# Fitting a helical minibinder to a nitroreductase

The site on this actinomycete nitroreductase mixes two kinds of chemistry. Its helices display leucine, isoleucine and tryptophan, with arginines and a glutamate close by. A binder must cover the nonpolar patches while accommodating the charges, which are costly to remove from water.

Target sequence: MSSVSVSRPGLMRAVFRAPTRLYAAGFGWLLRDRFLCLTHTGRKSGRRYRTVLEVVGTKPIAGEFVVIAGLGPSSDWYRNIAANPAVEVVVGRHRFVPQHRVLDQAEAVEVLAGYERRNRWILPIVHVLLSRLVGWRYDGSQEARERLVSQLPMVAFRRRI

Starting binder, 63 residues in three helices: MTKEQTQVLRQLFTAIPRIKSEKDAKHMYELIDFVVEEFGGDDEEFKELIKLARKLVEKVRKR

The two are predicted to dock like this:
């Protein structure tokens, strides 16, 4: 998304994946605990980046917020936090230095199923967009869920102890 | 559509059912306008999904 500013000279607009501008513009209340802003360190550049990720599930007892690596293991933020500890997470009213874990298949399938259940009102649209993301027809079956989560890792963030 | 556009649209669509007030609806229209400005282009599928998103905001607004 930083490349979008190239097509709009003289105006740098906030984008979902990168900037805090959307939160600064007051849309944070609408996004609440559904979106998470991750600050991470580039494994090659050493620079800090911010990426906005959708929260696809929570683990309230553990204090965890679960996101999905939409570009799979090749996602820059995913590779960066594997190399260097994530700097910060902002989600809703929470701001913390995170620790993270990658969910196993069984847990990721459960999170995905919950995500679909919470979004049942627009489920056909969700399935279309998930299909576009993975490159095959996602129909919400158990087999499809297992395949999707093996392709797209899920990561849980929580406050560092 | 690009994967970036797909992720943004998924995020947008999942926010629509959470509209609870006229103020929320107004802010959702503003968010849709922002998404079109920042992520849009000449992709027809993206444009059609934006149209659908606006229709869904109206539907949720009126319930």
């Amino acid at each position: 998304m930083s490349s979008v500013s190239v097509s709009r000279p003289g105006l740098m607009r906030a984008v979902f994946r990168a900037p805090t501008r959307l939160y600064a513009a007051g849309f944070g209340w609408l996004l609440r605990d559904r979106f998470l802003c991750l600050t991470h360190t580039g494994r090659k550049s050493g620079r800090r980046y911010r990426t906005v990720l959708e929260v696809v599930g929570t683990k309230p007892i553990a204090g965890e917020f679960v996101v999905i690596a939409g570009l799979g293991p090749s996602s820059d933020w995913y590779r960066n936090i594997a190399a260097n500890p994530a700097v910060e997470v902002v989600v809703g009213r929470h701001r913390f230095v995170p620790q993270h874990r990658v969910l196993d298949q069984a847990e990721a399938v459960e999170v995905l199923a919950g995500y679909e259940r919470r979004n049942r009102w627009i489920l056909p649209i969700v399935h279309v967009l998930l299909s576009r993301l993975v490159g095959w027809r996602y129909d919400g079956s158990q087999e499809a869920r297992e395949r999707l989560v093996s392709q797209l890792p899920m990561v849980a963030f929580r406050r560092r102890i | 559509m690009t994967k970036e556009q797909t992720q943004v649209l998924r995020q947008l669509f999942t926010a629509i059912p959470r509209i609870k007030s006229e103020k929320d609806a107004k802010h959702m229209y503003e968010l849709i306008d922002f998404v079109v400005e920042e992520f849009g282009g000449d992709d027809e599928e993206f444009k059609e999904l934006i149209k659908l998103a606006r229709k869904l905001v109206e539907k949720v607004r009126k319930r």

All structures and binding effects here are model predictions, and experiments might show otherwise. Each variant is built on the current lead, the best design so far, and compared with it. Mutations are always in the binder.

## Helix 1 and the outlying contacts

T6->F + F39->M is predicted to weaken affinity for the target greatly. In the lead, binder T6 rests against target L129, while binder F39 has no steady partner. A phenyl ring may be too large at position 6, but the variant has no reliable pose, and either mutation could be responsible. The starting design remains the lead.

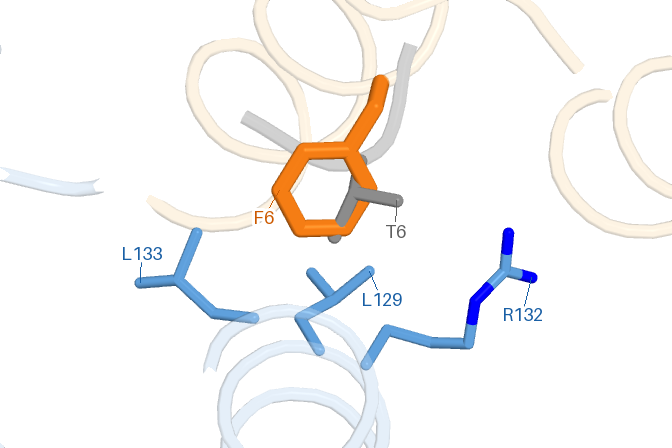
T6->F near target L129, R132 and L133, with the old side chain gray, the new one orange and target residues blue. Dashes in these pictures mark polar contacts in a single prediction; the discussion ignores those that don't recur across predictions.

The binder bearing E4->K + E45->I is expected to stick far worse than the current lead. Binder E4 and E45 form salt bridges with target R17 and R132, respectively. Lysine reverses one charge and isoleucine removes the other, which plausibly explains why no dependable complex emerges.

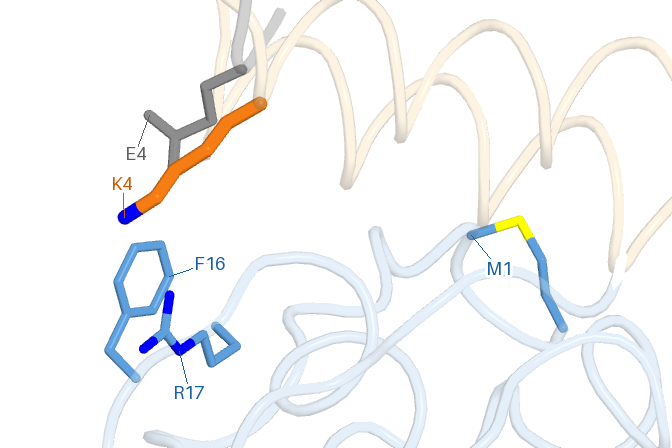
E4->K with target M1, F16 and R17.

With R18->K + D24->R + L56->M, predicted affinity falls. In the lead, binder R18 pairs with target D33 and lies against the like-charged R34, while binder D24 and L56 touch target W29 and W121. Three contact sites change at once and the new pose is uncertain, so the loss cannot be traced to any one.

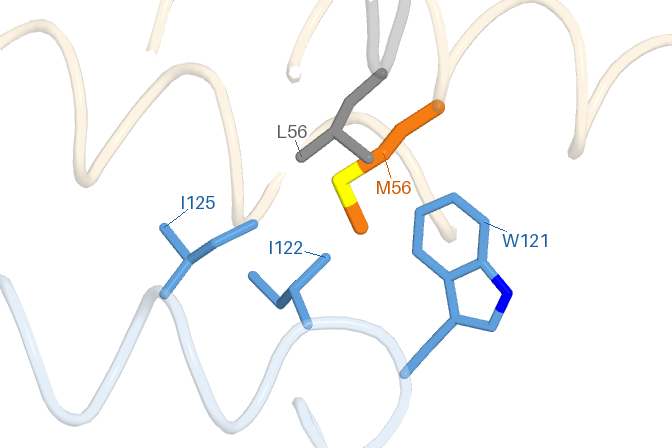
L56->M with target W121, I122 and I125.

F13->I + L56->I also weakens computed affinity. Binder F13 contacts target I125, and binder L56 contacts target W121. Isoleucine keeps both positions nonpolar, but it branches close to the backbone, which changes the shape and suits a helix less well than leucine. Without a trustworthy pose, that explanation is tentative.

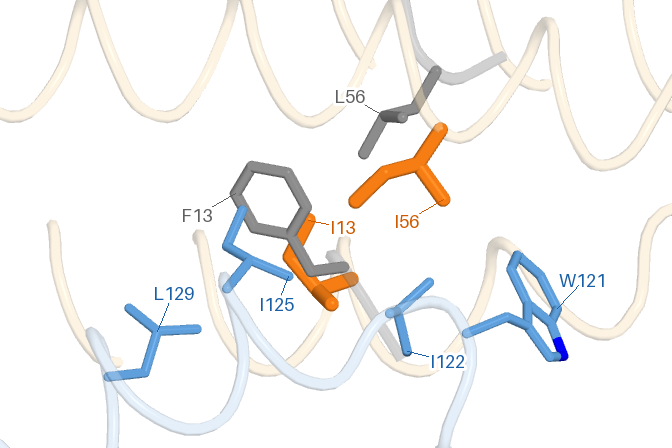
F13->I + L56->I with target W121, I122, I125 and L129.

The binder bearing V8->L + R10->I is predicted to stick far better and becomes the current lead. Binder position 8 has no steady target contact before or after. Binder R10 makes a salt bridge with target E54 and a hydrogen bond to Y115; I10 gives up both but still lies against target L129. Nearby, binder K3 trades a hydrogen bond to the backbone of target L133 for packing against that residue.

Why might losing polar bonds help? A partly buried arginine must shed water, and its bonds may not repay that cost, whereas isoleucine suits leucine neighbours. Leucine at position 8 may also stabilize the helix, and the two effects are not separated.

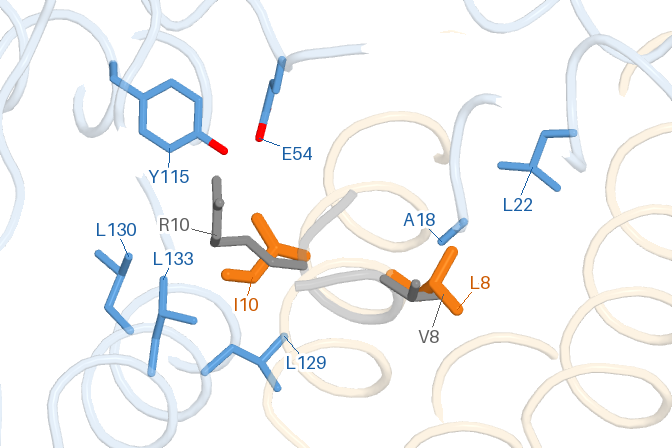
V8->L + R10->I with target residues including E54, Y115, L129 and L130.

## The target helix around W121 and L129

With F13->L + L56->E, predicted affinity falls sharply. Binder F13 sits against target I125 and L129, whereas L13 only grazes the patch. Binder E56 still meets target W121, but now presents a carboxylate to the indole ring. Looser packing, the misplaced charge or both could be at fault.

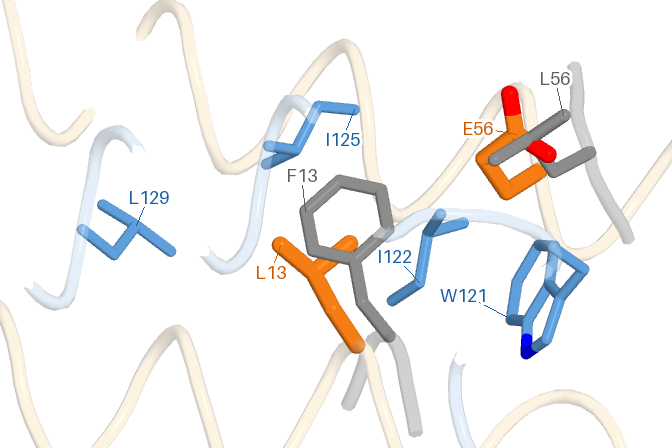
F13->L + L56->E with target W121, I122, I125 and L129.

I16->P + L52->F greatly weakens modelled affinity. Binder L52 touches target I125, a contact that F52 does not maintain. Binder I16 has no steady partner in this lead, and P16 just brushes target W121. Proline also lacks the backbone NH used in helical hydrogen bonds, so it may distort helix 1.

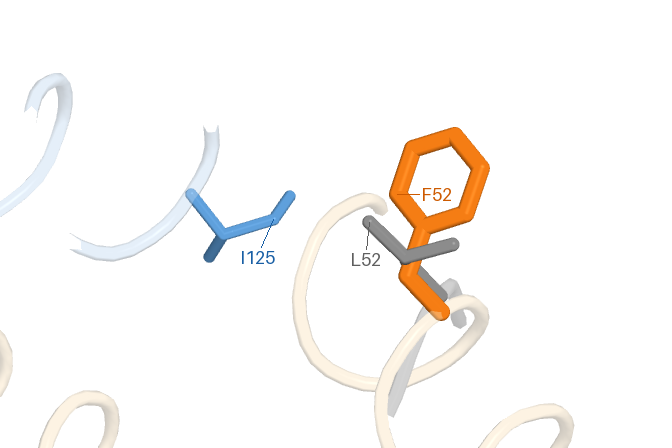
L52->F beside target I125.

The binder bearing T6->A is expected to stick better and takes over as the current lead. Binder T6 presses against target L129, R132 and L133; alanine touches them only lightly. Meanwhile, binder M1 gains contact with target L129, and binder I16 with target W121. The smaller, helix-favoring residue probably lets the surrounding side chains settle more comfortably.

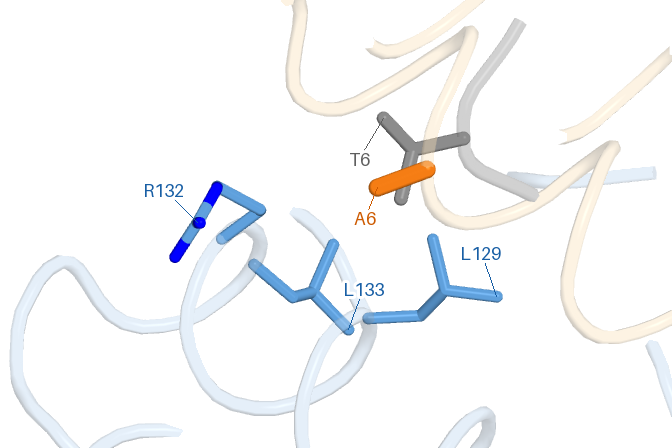
T6->A with target L129, R132 and L133.

With I10->H + R18->S + D24->K, computed affinity drops steeply and no convincing pose is found. Histidine brings a polar ring to where binder I10 meets target L129 and L130. Serine cannot replace the salt bridge from binder R18 to target D33, and lysine reverses the binder's charge beside target W29. Any of these could contribute.

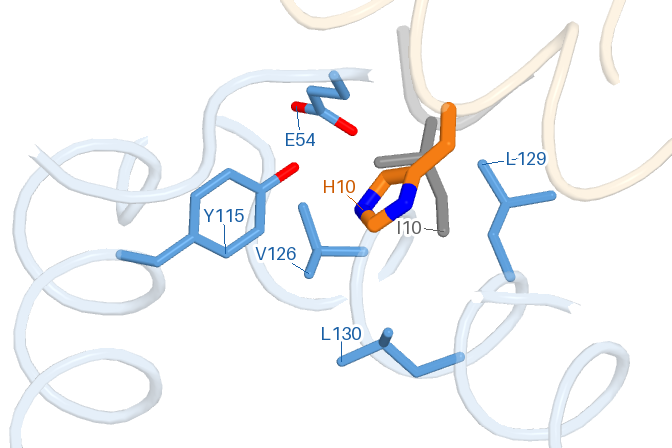
I10->H with target E54, Y115, V126, L129 and L130.

## Helices 2 and 3 and the edges of the site

H27->R leaves predicted affinity about as it is, and the lead is unchanged. Binder H27 lies against target F27 and W29, while arginine keeps only the tryptophan contact. A guanidinium group can interact well with an aromatic face, which may offset the loss.

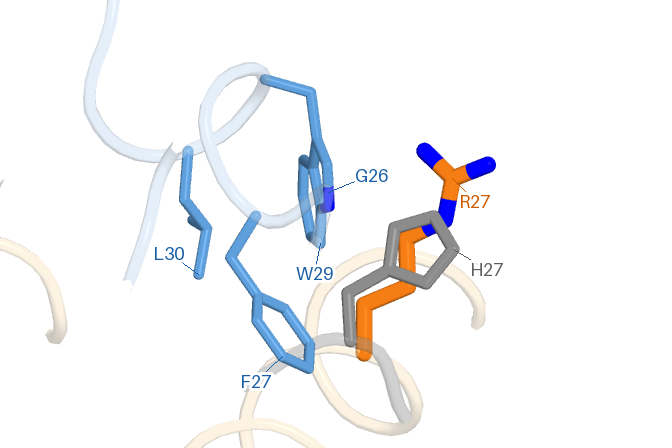
H27->R with target G26, F27, W29 and L30.

The binder bearing M28->L + F39->Y + E45->D is predicted to stick worse than the current lead. Binder position 28 exchanges a glancing contact with target L30 for one with W29. Binder Y39 loses the contact F39 now makes with target A18, and D45 loses the salt bridge to target R132, perhaps because aspartate is one carbon shorter. The pairing of binder R18 with target D33 also disappears. Even conservative substitutions can cost contacts.

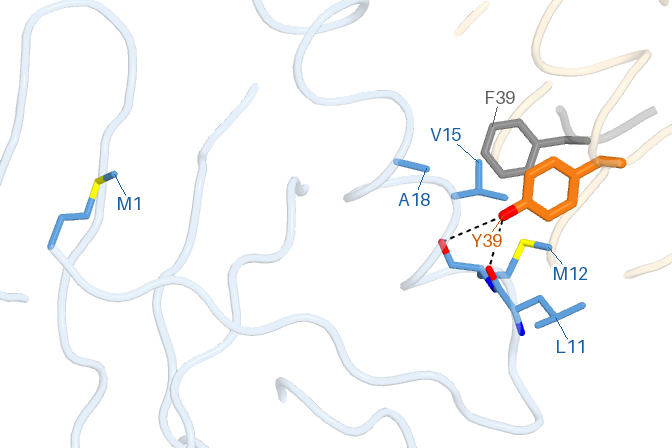
F39->Y with target L11, M12, V15 and A18.

With L8->Y + L49->Y + L52->E, modelled affinity falls. Binder position 8 still has no steady partner. Binder Y49 reaches target I125 and V128, where leucine only skims L129, but E52 gives up the contact of L52 with target I125. Replacing that leucine with a charge may outweigh the added packing, though the mutations are not tested apart.

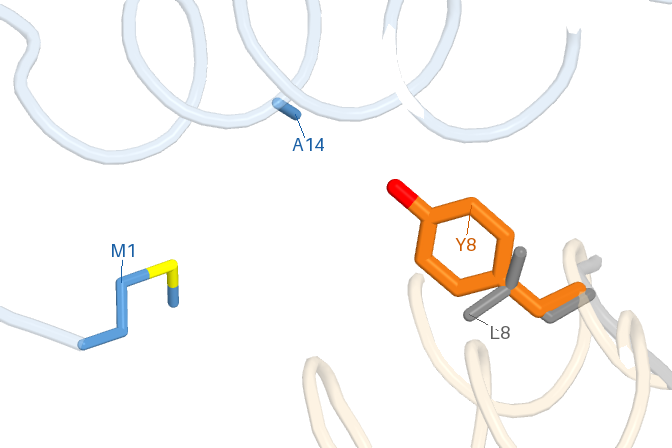
L8->Y with target M1 and A14.

I16->Y is predicted to weaken affinity. Both binder side chains rest on target W121, and the variant even gains contacts elsewhere, including a backbone hydrogen bond between binder T14 and target R34. The contacts do not explain this loss.

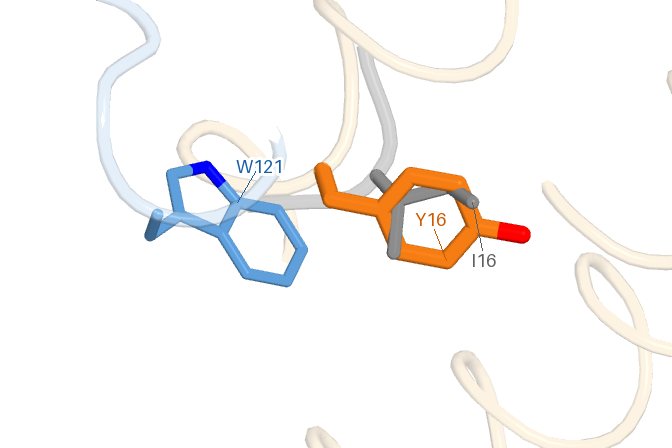
I16->Y beside target W121.

## Along the face of helix 1

The binder bearing F13->L + R18->Y + E30->K is expected to stick better and becomes the current lead. Binder position 13 shifts its contact from target I125 to I122, and binder L49 picks up I125. Binder Y18 gives up the salt bridge to target D33 but stays against R34, replacing two neighbouring positive charges with a potentially favorable ring and cation pair. Binder K30 touches target F27 more lightly than E30 does.

Relief of repulsion is an attractive explanation, but no mutation here is isolated. F13->L also appears in the earlier, much poorer variant with L56->E, so its value cannot be read from either combination.

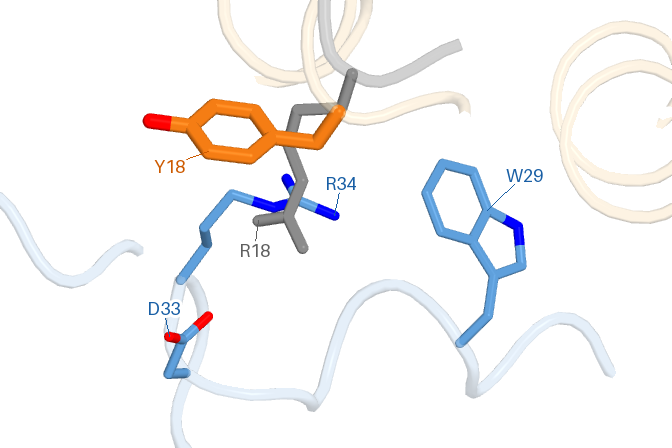
R18->Y with target W29, D33 and R34.

With A6->Y, predicted affinity falls sharply. Binder A6 sits against target L133; tyrosine instead meets L129 and R132, and the whole binder shifts. Binder M1, L13 and M28 lose their contacts with target L129, I122 and W29, respectively. Together with the threonine, phenylalanine and alanine results, this suggests there is little room at position 6.

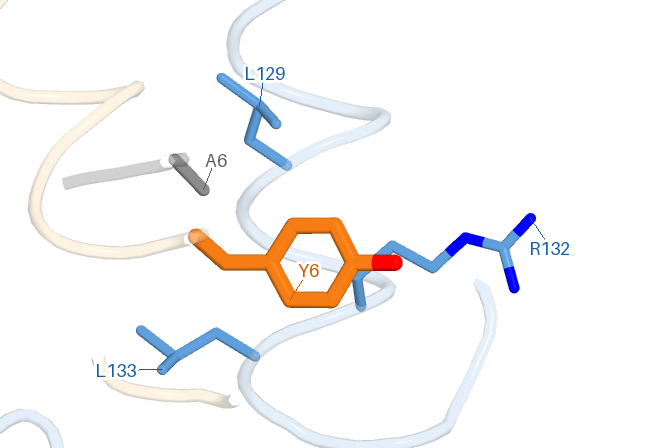
A6->Y with target L129, R132 and L133.

K3->F + L56->F greatly weakens computed affinity and leaves the pose unresolved. In the lead, binder K3 lies along target L133, and binder L56 against target W121. Rigid rings may fit poorly where these more adaptable side chains sit, although either mutation could dominate.

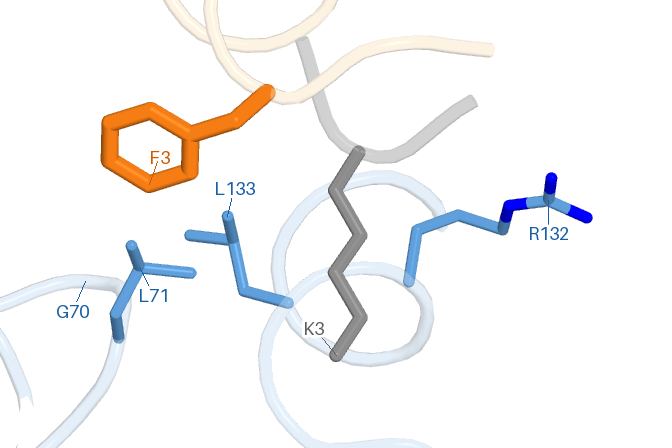
K3->F with target G70, L71, R132 and L133.

The binder bearing L13->E is predicted to stick worse than the current lead. Binder L13 contacts target I122, while glutamate lies against I125, and binder Q7 loses touch with target L71. A carboxylate among isoleucines probably loses water without finding a polar partner.

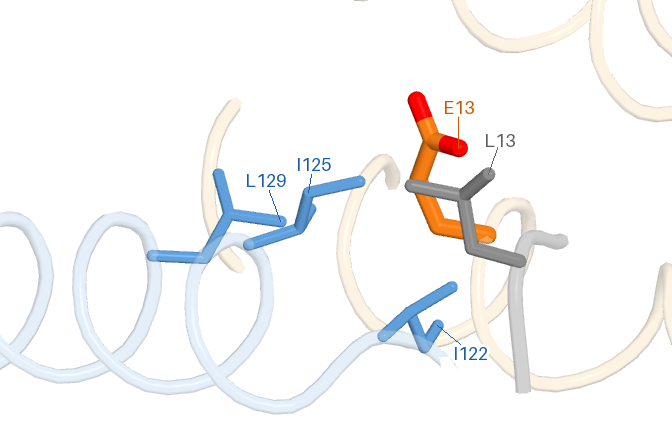
L13->E with target I122, I125 and L129.

With L13->R + L31->A, modelled affinity drops steeply and no reliable pose remains. Arginine brings a charge to the binder position facing target I122. Alanine removes most of binder L31, which nestles among target L22, F27 and L30. Two nonpolar patches are disturbed together, so their shares of the loss are unknown.

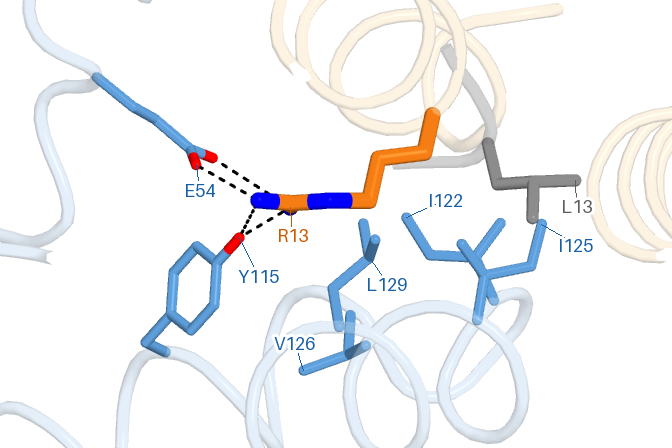
L13->R with target residues including I122, I125, V126 and L129.

## The resulting interface

The best design carries T6->A + V8->L + R10->I + F13->L + R18->Y + E30->K. It is predicted to bind far better than the starting design, and its interface is modelled with confidence.

Final sequence: MTKEQAQLLIQLLTAIPYIKSEKDAKHMYKLIDFVVEEFGGDDEEFKELIKLARKLVEKVRKR

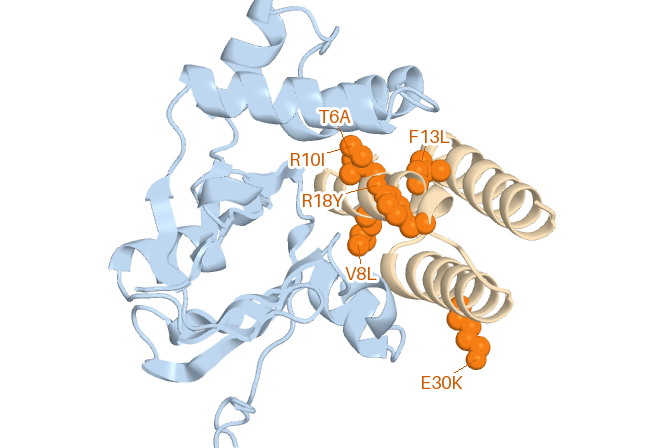
The whole final complex, with the target pale blue, the binder pale orange and side chains that differ from the start as orange spheres.

The predictions favor a nonpolar face on binder helix 1: I10 against target V126, L129 and L130, L9 against L129, and L13 against I122. Binder position 6, beside target L133, does best with alanine, the smallest residue tried. The favored design also covers target L22, F27 and L30 with binder L31, and target W121 with binder L56. Every replacement at these two positions occurs in a poorer variant, though always alongside other mutations.

Around this core, the preferred model keeps binder E45 paired with target R132 and places Y18 against target R34. Binder position 27 accepts histidine or arginine beside target W29. The predictions argue against bulk at binder position 6, charge at 13 and tyrosine at 16. Less directly, they discourage polar residues at 10, proline at 16, glutamate at 52 or 56, and loss of the glutamates at 4 and 45.